Target, methylated-DNA--protein-cysteine methyltransferase from Aureispira (possibly one domain of it): MKTYYNSPIGRFVITGSMQKITSIRIDDTVQNFSGQLAPYMMQCVKELDAYFNEGLEQFSVELDLSQGTKFQQQVWNELLNIPYGRTSTYLKIAEKVSSKRAVRAVGRCVGNNPFAIIAPCHRVIGTDGSLTGFAYGLEAKRLLLELEKSKLYGKQNKLF

Starting design, a 64-residue minibinder: MRQSREDRRLRRRALRRMRRLLRRPDLDPGQREIVEAHRERLRRGHFGRAYYRLLAFLIRRFAQ

Co-folded model of the target and the binder:
């Protein structure tokens, strides 16, 4: 089952099976689909829209992590623990899932994350604060982090 | 929620840039559909500076 969402960083193509999301990635070449969607797929689109437009901080949709190796699943689960508006580091994740020696392997798992936005790989940075990498380019990564910070800032500093 | 004067300026600029992009005969049909969807979204909603920065990035990427 497949649908899409037109986000301000590109068209997300969303796939799902057996009540779980199996992939979320940007592919601007995919054209519009027609057809009925299961409720969990419609909910995923709704939550992505709320993330970009309304500051949604937590997603309720389920991800199919079983497609990954055990190591990949551990890394992707650690991504899910990074709160909105916060960051973690490749080193911190490596220490949690294995040891600090695994930092390069963690970087590859983070970069191959099949669940854009919902498993927030854009929230993982280097210990020196460098962005290092992102599947959709470092400018998009920086802008997503700015988006999350600006919604917190906007809530606190709104002129009314 | 009340929109700032800056937000209204950013909206107008985004709409102008999208209109310019849509006038290109070589714009990919999928990209055209995406841009038209964003034009409609801007007519209906209120957005802050960070959202417009993301949208400006998208527009630049499609213009290349």
């Amino acid at each position: 089952m497949k649908t899409y969402y037109n986000s301000p960083i590109g068209r997300f193509v969303i796939t799902g099976s057996m009540q779980k999301i199996t992939s979320i990635r940007i592919d601007d070449t995919v054209q519009n689909f027609s057809g009925q969607l299961a409720p969990y797929m419609m909910q995923c689109v709704k939550e992505l829209d709320a993330y970009f437009n309304e500051g949604l901080e937590q997603f309720s949709v389920e991800l199919d992590l079983s497609q990954g190796t055990k190591f990949q699943q551990q890394v992707w689960n650690e991504l899910l623990n990074i709160p909105y508006g916060r960051t973690s580091t490749y080193l911190k994740i490596a220490e949690k899932v294995s040891s600090k020696r695994a930092v390069r392997a963690v970087g590859r798992c983070v970069g191959n994350n099949p669940f854009a936005i919902i498993a927030p790989c854009h929230r993982v940075i280097g210990t020196d604060g460098s962005l290092t990498g992102f599947a959709y380019g470092l400018e998009a990564k920086r802008l997503l982090l700015e988006l999350e910070k600006s919604k917190l800032y906007g809530k606190q500093n709104k002129l009314f | 929620m009340r929109q700032s004067r800056e937000d209204r300026r950013l909206r107008r600029r985004a709409l102008r840039r999208m209109r310019r992009l849509l006038r290109r005969p070589d714009l990919d049909p999928g990209q055209r559909e995406i841009v038209e969807a964003h034009r409609e979204r801007l007519r209906r909603g209120h957005f802050g500076r960070a959202y417009y920065r993301l949208l400006a990035f998208l527009i630049r990427r499609f213009a290349q």

The site spans the target's P8–I9 loop, its neighboring strands, and helices carrying F52 and L143. The binder meets it mainly with helices 2 and 3. Every structure and binding effect here is calculated, with none measured.

Each candidate is compared with the baseline, the best design so far. Residues belong to the binder unless marked as the target's.

## Candidate 1

Q: What do R2A near the N-terminus, I34P in helix 2 and F57A in helix 3 do?

A: They are predicted to impair binding, and no reliable pose emerges. R2 has no steady contact, but I34 rests against target R11 and D28, and F57 covers target E139, A140 and L143. Proline may disrupt helix 2, while alanine offers much less packing surface.

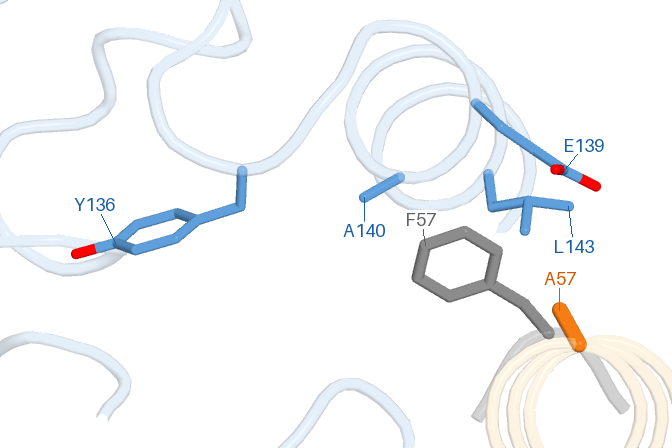
F57A overlaid on the earlier pose near target E139, A140 and L143, with the old side chain gray, the new orange and target residues blue. In every panel, a dashed line is a polar contact in that particular model; the discussion ignores those that don't recur across predictions.

## Candidate 2

Q: How do the loop edit D28E and the helix edits A37R and L55M fare?

A: The predicted effect is negative, with the binder's placement uncertain. Binder D28, A37 and L55 only graze target D28, N6 and P8, respectively. Such light contacts do not explain the loss.

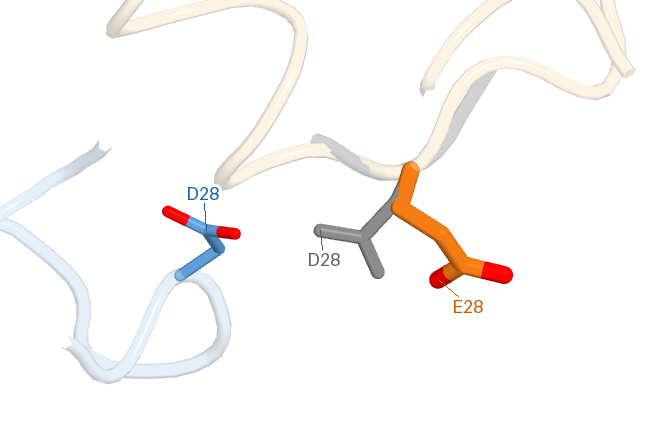
Binder D28E overlaid on the earlier pose beside target D28.

## Candidate 3

Q: What about Q31M in helix 2 with L55K in helix 3?

A: This pair is predicted to be strongly deleterious and yields no dependable pose. Q31 only brushes target D28, as L55 does target P8. A charge beside that nonpolar proline may be costly, though neither edit is tested alone.

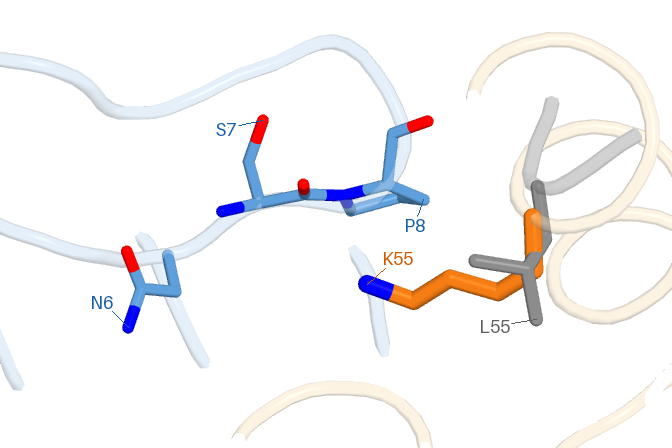
L55K overlaid on the earlier pose near target N6, S7 and P8.

## Candidate 4

Q: What happens with R53L and F57L in helix 3?

A: They are predicted to improve binding greatly, and both enter the baseline. L53 keeps arginine's packing against target L143 but gives up its salt bridge to target E146, which R49 now supplies. L57 covers the same target residues as phenylalanine, while L54 reaches target A140 and leaves target L147. The leucines plausibly seat the helix better on this largely nonpolar patch.

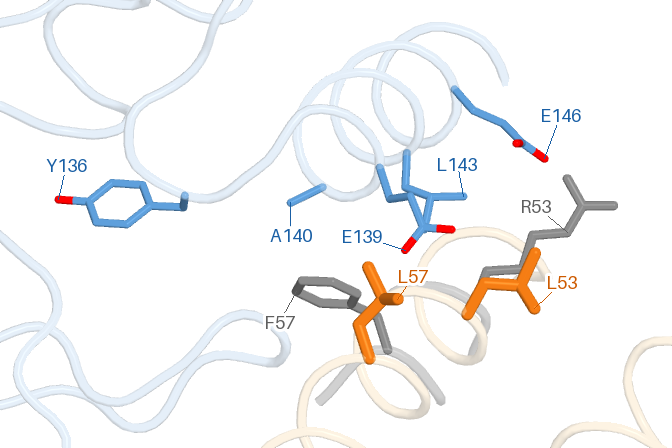
F57L and R53L beside target E139, A140, L143 and E146.

## Candidate 5

Q: How do G30A in helix 2, G48P in a loop and L58M in helix 3 compare?

A: The trio is predicted to be beneficial and is carried forward. Light or absent contacts become packing: A30 against target T29 and Q31, P48 against target L147, S150 and Y153, and M58 against target I9 and G10. L55 gains a backbone hydrogen bond with target P8, although R41 loses its salt bridge to target D49. Replacing glycines may also stiffen the binder.

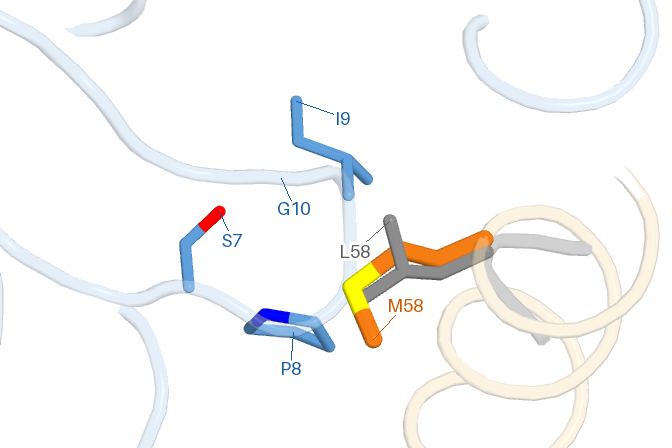
L58M beside target S7, P8, I9 and G10.

## Candidate 6

Q: What follows from A50T and L54Y in helix 3?

A: The predicted effect is strongly negative, leaving no trustworthy pose. In the baseline, A50 lies against target L143, E146 and L147, and L54 sits among target P8, I9, A140 and L143. Larger, more polar side chains probably fit poorly here.

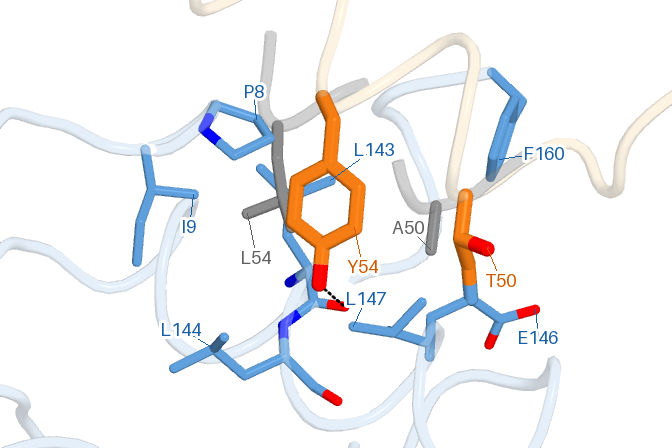
L54Y and A50T near target P8, I9, L143 and L147.

## Candidate 7

Q: What do R41N and R44Y do in helix 2?

A: They are predicted to be very harmful, and the pose becomes uncertain. R41 hydrogen-bonds to the backbone of target N6, while R44 merely skims target N157. Asparagine may be too short to replace that bond, though the tyrosine could also be responsible.

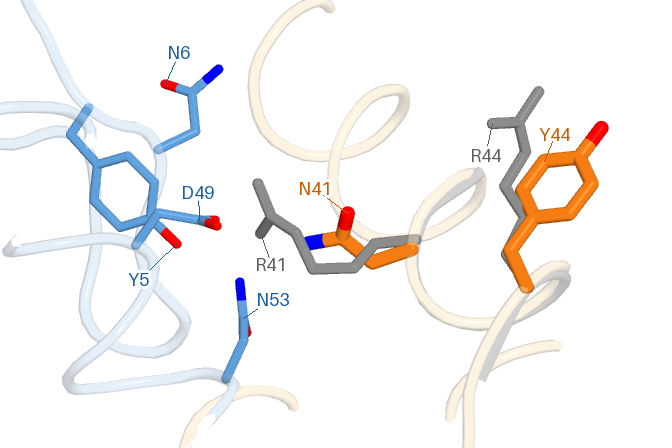
R41N and R44Y overlaid on the earlier pose near target Y5, N6, D49 and N53.

## Candidate 8

Q: How does the binder take H38E in helix 2 and Y51K in helix 3?

A: Binding is predicted to suffer. E38 loses histidine's hydrogen bond to the backbone of target S7; a charged glutamate has no hydrogen to donate. K51 keeps a hydrogen bond to target N53 but loses the ring's packing on target P8 and F52. Gains elsewhere, including an R41 salt bridge to target D49, apparently fall short.

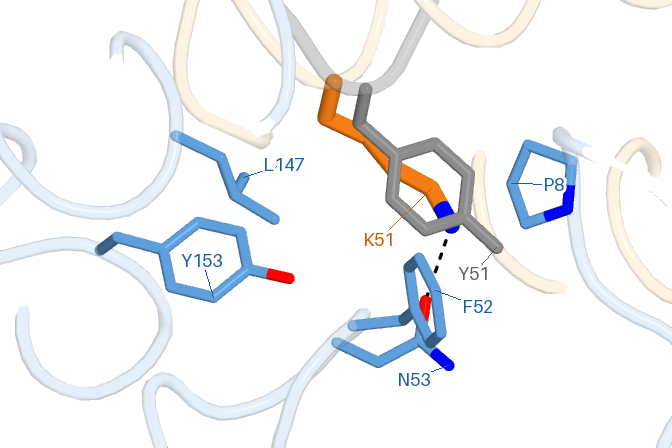
Y51K beside target P8, F52 and N53.

## Candidate 9

Q: What about Y51F and L54W in helix 3?

A: Together they are predicted to impair binding severely, with no reliable pose. Phenylalanine lacks the hydroxyl that likely links Y51 to target N53. Tryptophan, like tyrosine earlier, may overfill the space L54 occupies between target I9 and L143.

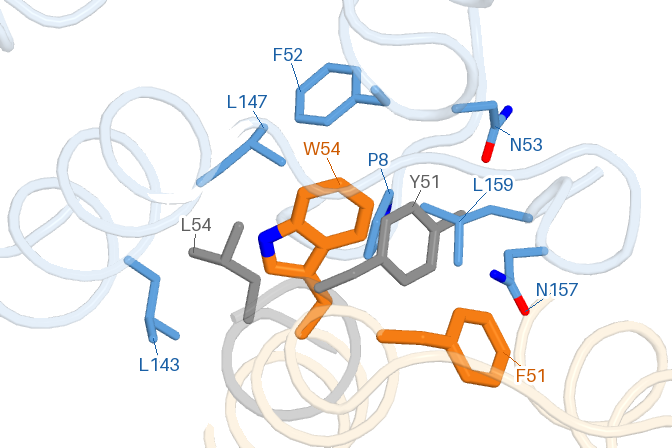
L54W and Y51F near target P8, F52, N53 and L143.

## Candidate 10

Q: How do E33L and R41K in helix 2 fare?

A: They are predicted to be deleterious. L33 rests on target N32, giving up glutamate's salt bridge to target R11 and hydrogen bond to target Q31. K41 trades the hydrogen bond to target N6's backbone for a salt bridge with target D49. The original polar links appear to be worth more.

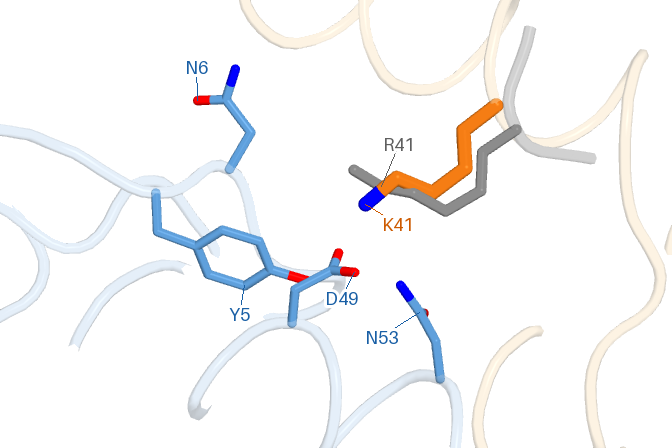
R41K beside target Y5, N6, D49 and N53.

## Candidate 11

Q: What comes of H38N in helix 2 and F47Y in the following loop?

A: The pair is predicted to be helpful and joins the baseline. N38 keeps the hydrogen bond to target S7's backbone with less packing, and Y47 lies against target N53 as phenylalanine did. I34 now reaches target G10, A37 meets target N6, and R41 hydrogen-bonds to target Y5. Helix 2 may settle closer, offsetting contacts that L54 and L55 lose with target P8.

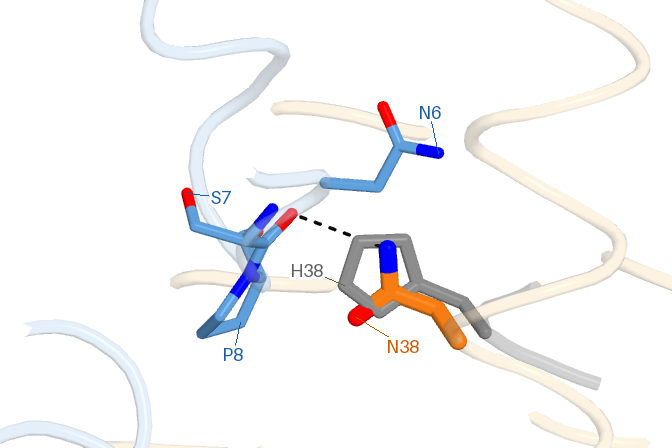
H38N beside target N6, S7 and P8.

## Candidate 12

Q: What do M1Q at the N-terminus and L57F in helix 3 do?

A: The predicted effect is negative. Position 1 makes no steady contact either way, so L57F is the likelier cause. F57 keeps target E139 and A140 but loses target L143, and L54 loses target A140 and L144. The ring may prop the helix away from the surface.

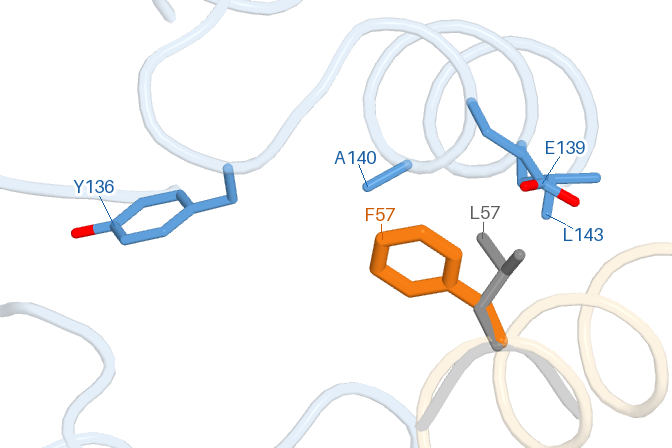
L57F beside target E139, A140 and L143.

## Candidate 13

Q: What happens with the loop edit D28F and the helix edits R41E and Y51D?

A: They are predicted to be highly deleterious, and the binder has no dependable placement. Binder D28 is peripheral, but R41 hydrogen-bonds to target Y5 and N6, and Y51 covers target P8, F52 and N53. Glutamate may be repelled by target D49, and aspartate cannot reproduce a ring's packing.

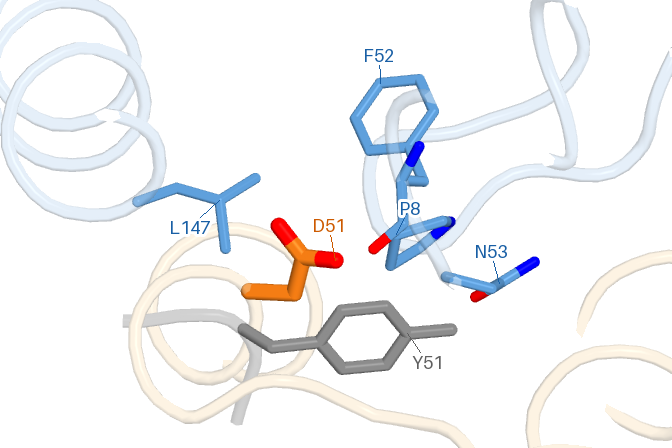
Y51D overlaid on the earlier pose near target P8, F52 and N53.

## Candidate 14

Q: How do E33Q in helix 2, P48F in a loop and L57F in helix 3 combine?

A: A large loss of binding is predicted. Q33 replaces the salt bridge to target R11 with hydrogen bonds to target R11 and N32. F48 leaves target L147 and S150 for target K151. F57 keeps leucine's contacts and adds target I9, so the lost charge pair and proline packing may matter more here.

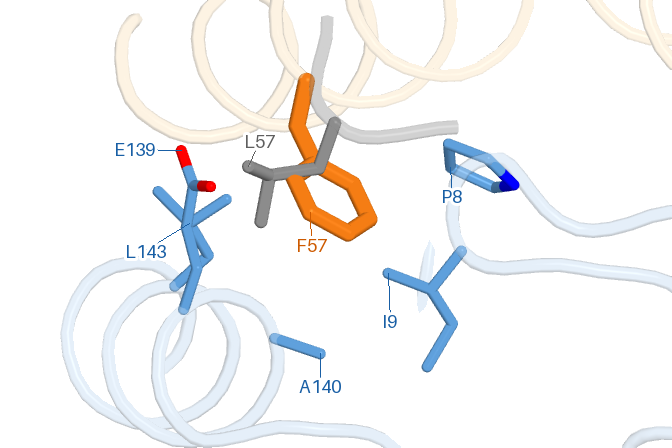
L57F beside target I9, E139, A140 and L143.

## Candidate 15

Q: What about A30H in helix 2 and L53A in helix 3?

A: These edits are predicted to be harmful. H30 hydrogen-bonds to target R11 and meets target V30, leaving target T29 and Q31. A53 still touches target L143, but with less surface. R49 loses its salt bridge and L54 loses target A140, suggesting a slight shift of helix 3.

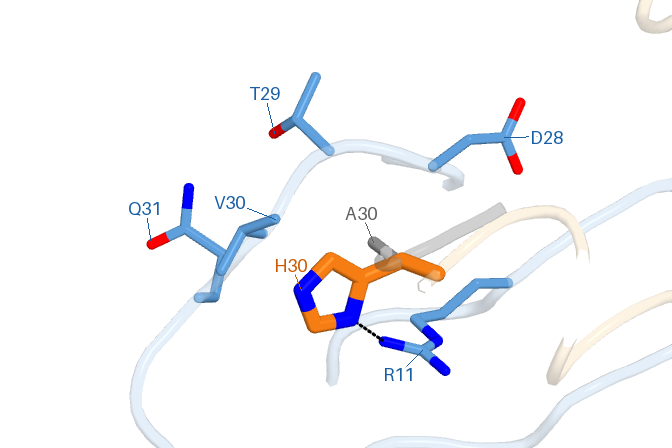
A30H near target R11, T29, V30 and Q31.

## Candidate 16

Q: What do the N-terminal edits M1I and Q3E do alongside R49Q in helix 3?

A: They are predicted to be neutral, and the baseline stays. Positions 1 and 3 make no steady contact before or after. Q49 drops the salt bridge to target E146, which suggests that this link is dispensable.

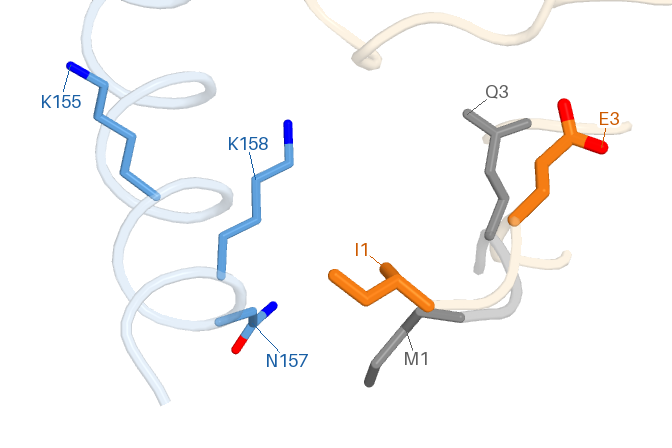
M1I and Q3E with target K155, N157 and K158.

## What the target wants

The best design is candidate 11, carrying G30A, H38N, F47Y, G48P, R53L, F57L and L58M. It is predicted to bind far better than the start, with a confidently modelled interface.

Final sequence: MRQSREDRRLRRRALRRMRRLLRRPDLDPAQREIVEANRERLRRGHYPRAYYLLLALMIRRFAQ

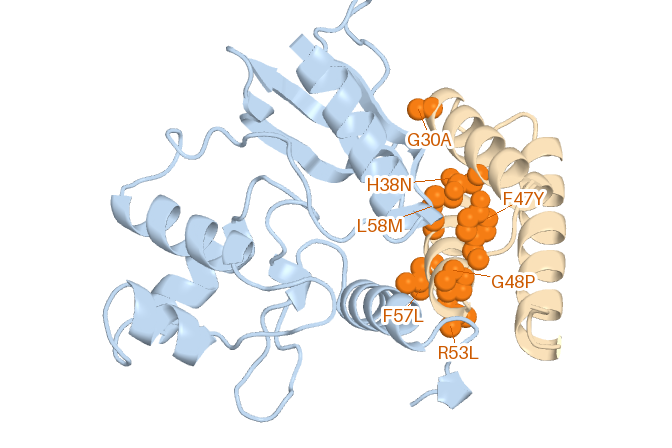
The final complex, with the target pale blue, the binder pale orange and side chains that differ from the start as orange spheres.

Because edits come in groups, individual preferences are inferences. Along helix 3, the predictions favor moderate nonpolar side chains: leucines at 53, 54 and 57 around target L143, and M58 against the target's P8–G10 loop. They favor compact A50 and P48 beside target L147, and Y51 for both packing on target P8 and F52 and hydrogen bonding to target N53.

Along helix 2, they favor small A30, I34 for packing, and specific polar partners: E33 for target R11, N38 for target S7's backbone, and R41 for target Y5 and N6. R61 pairs with target D28 but is never varied, while the N-terminus and position 49 look tolerant.

The predictions argue against aromatic rings at 48, 54 and 57, charges at 38, 51 and 55, proline at 34, and replacing E33 or R41.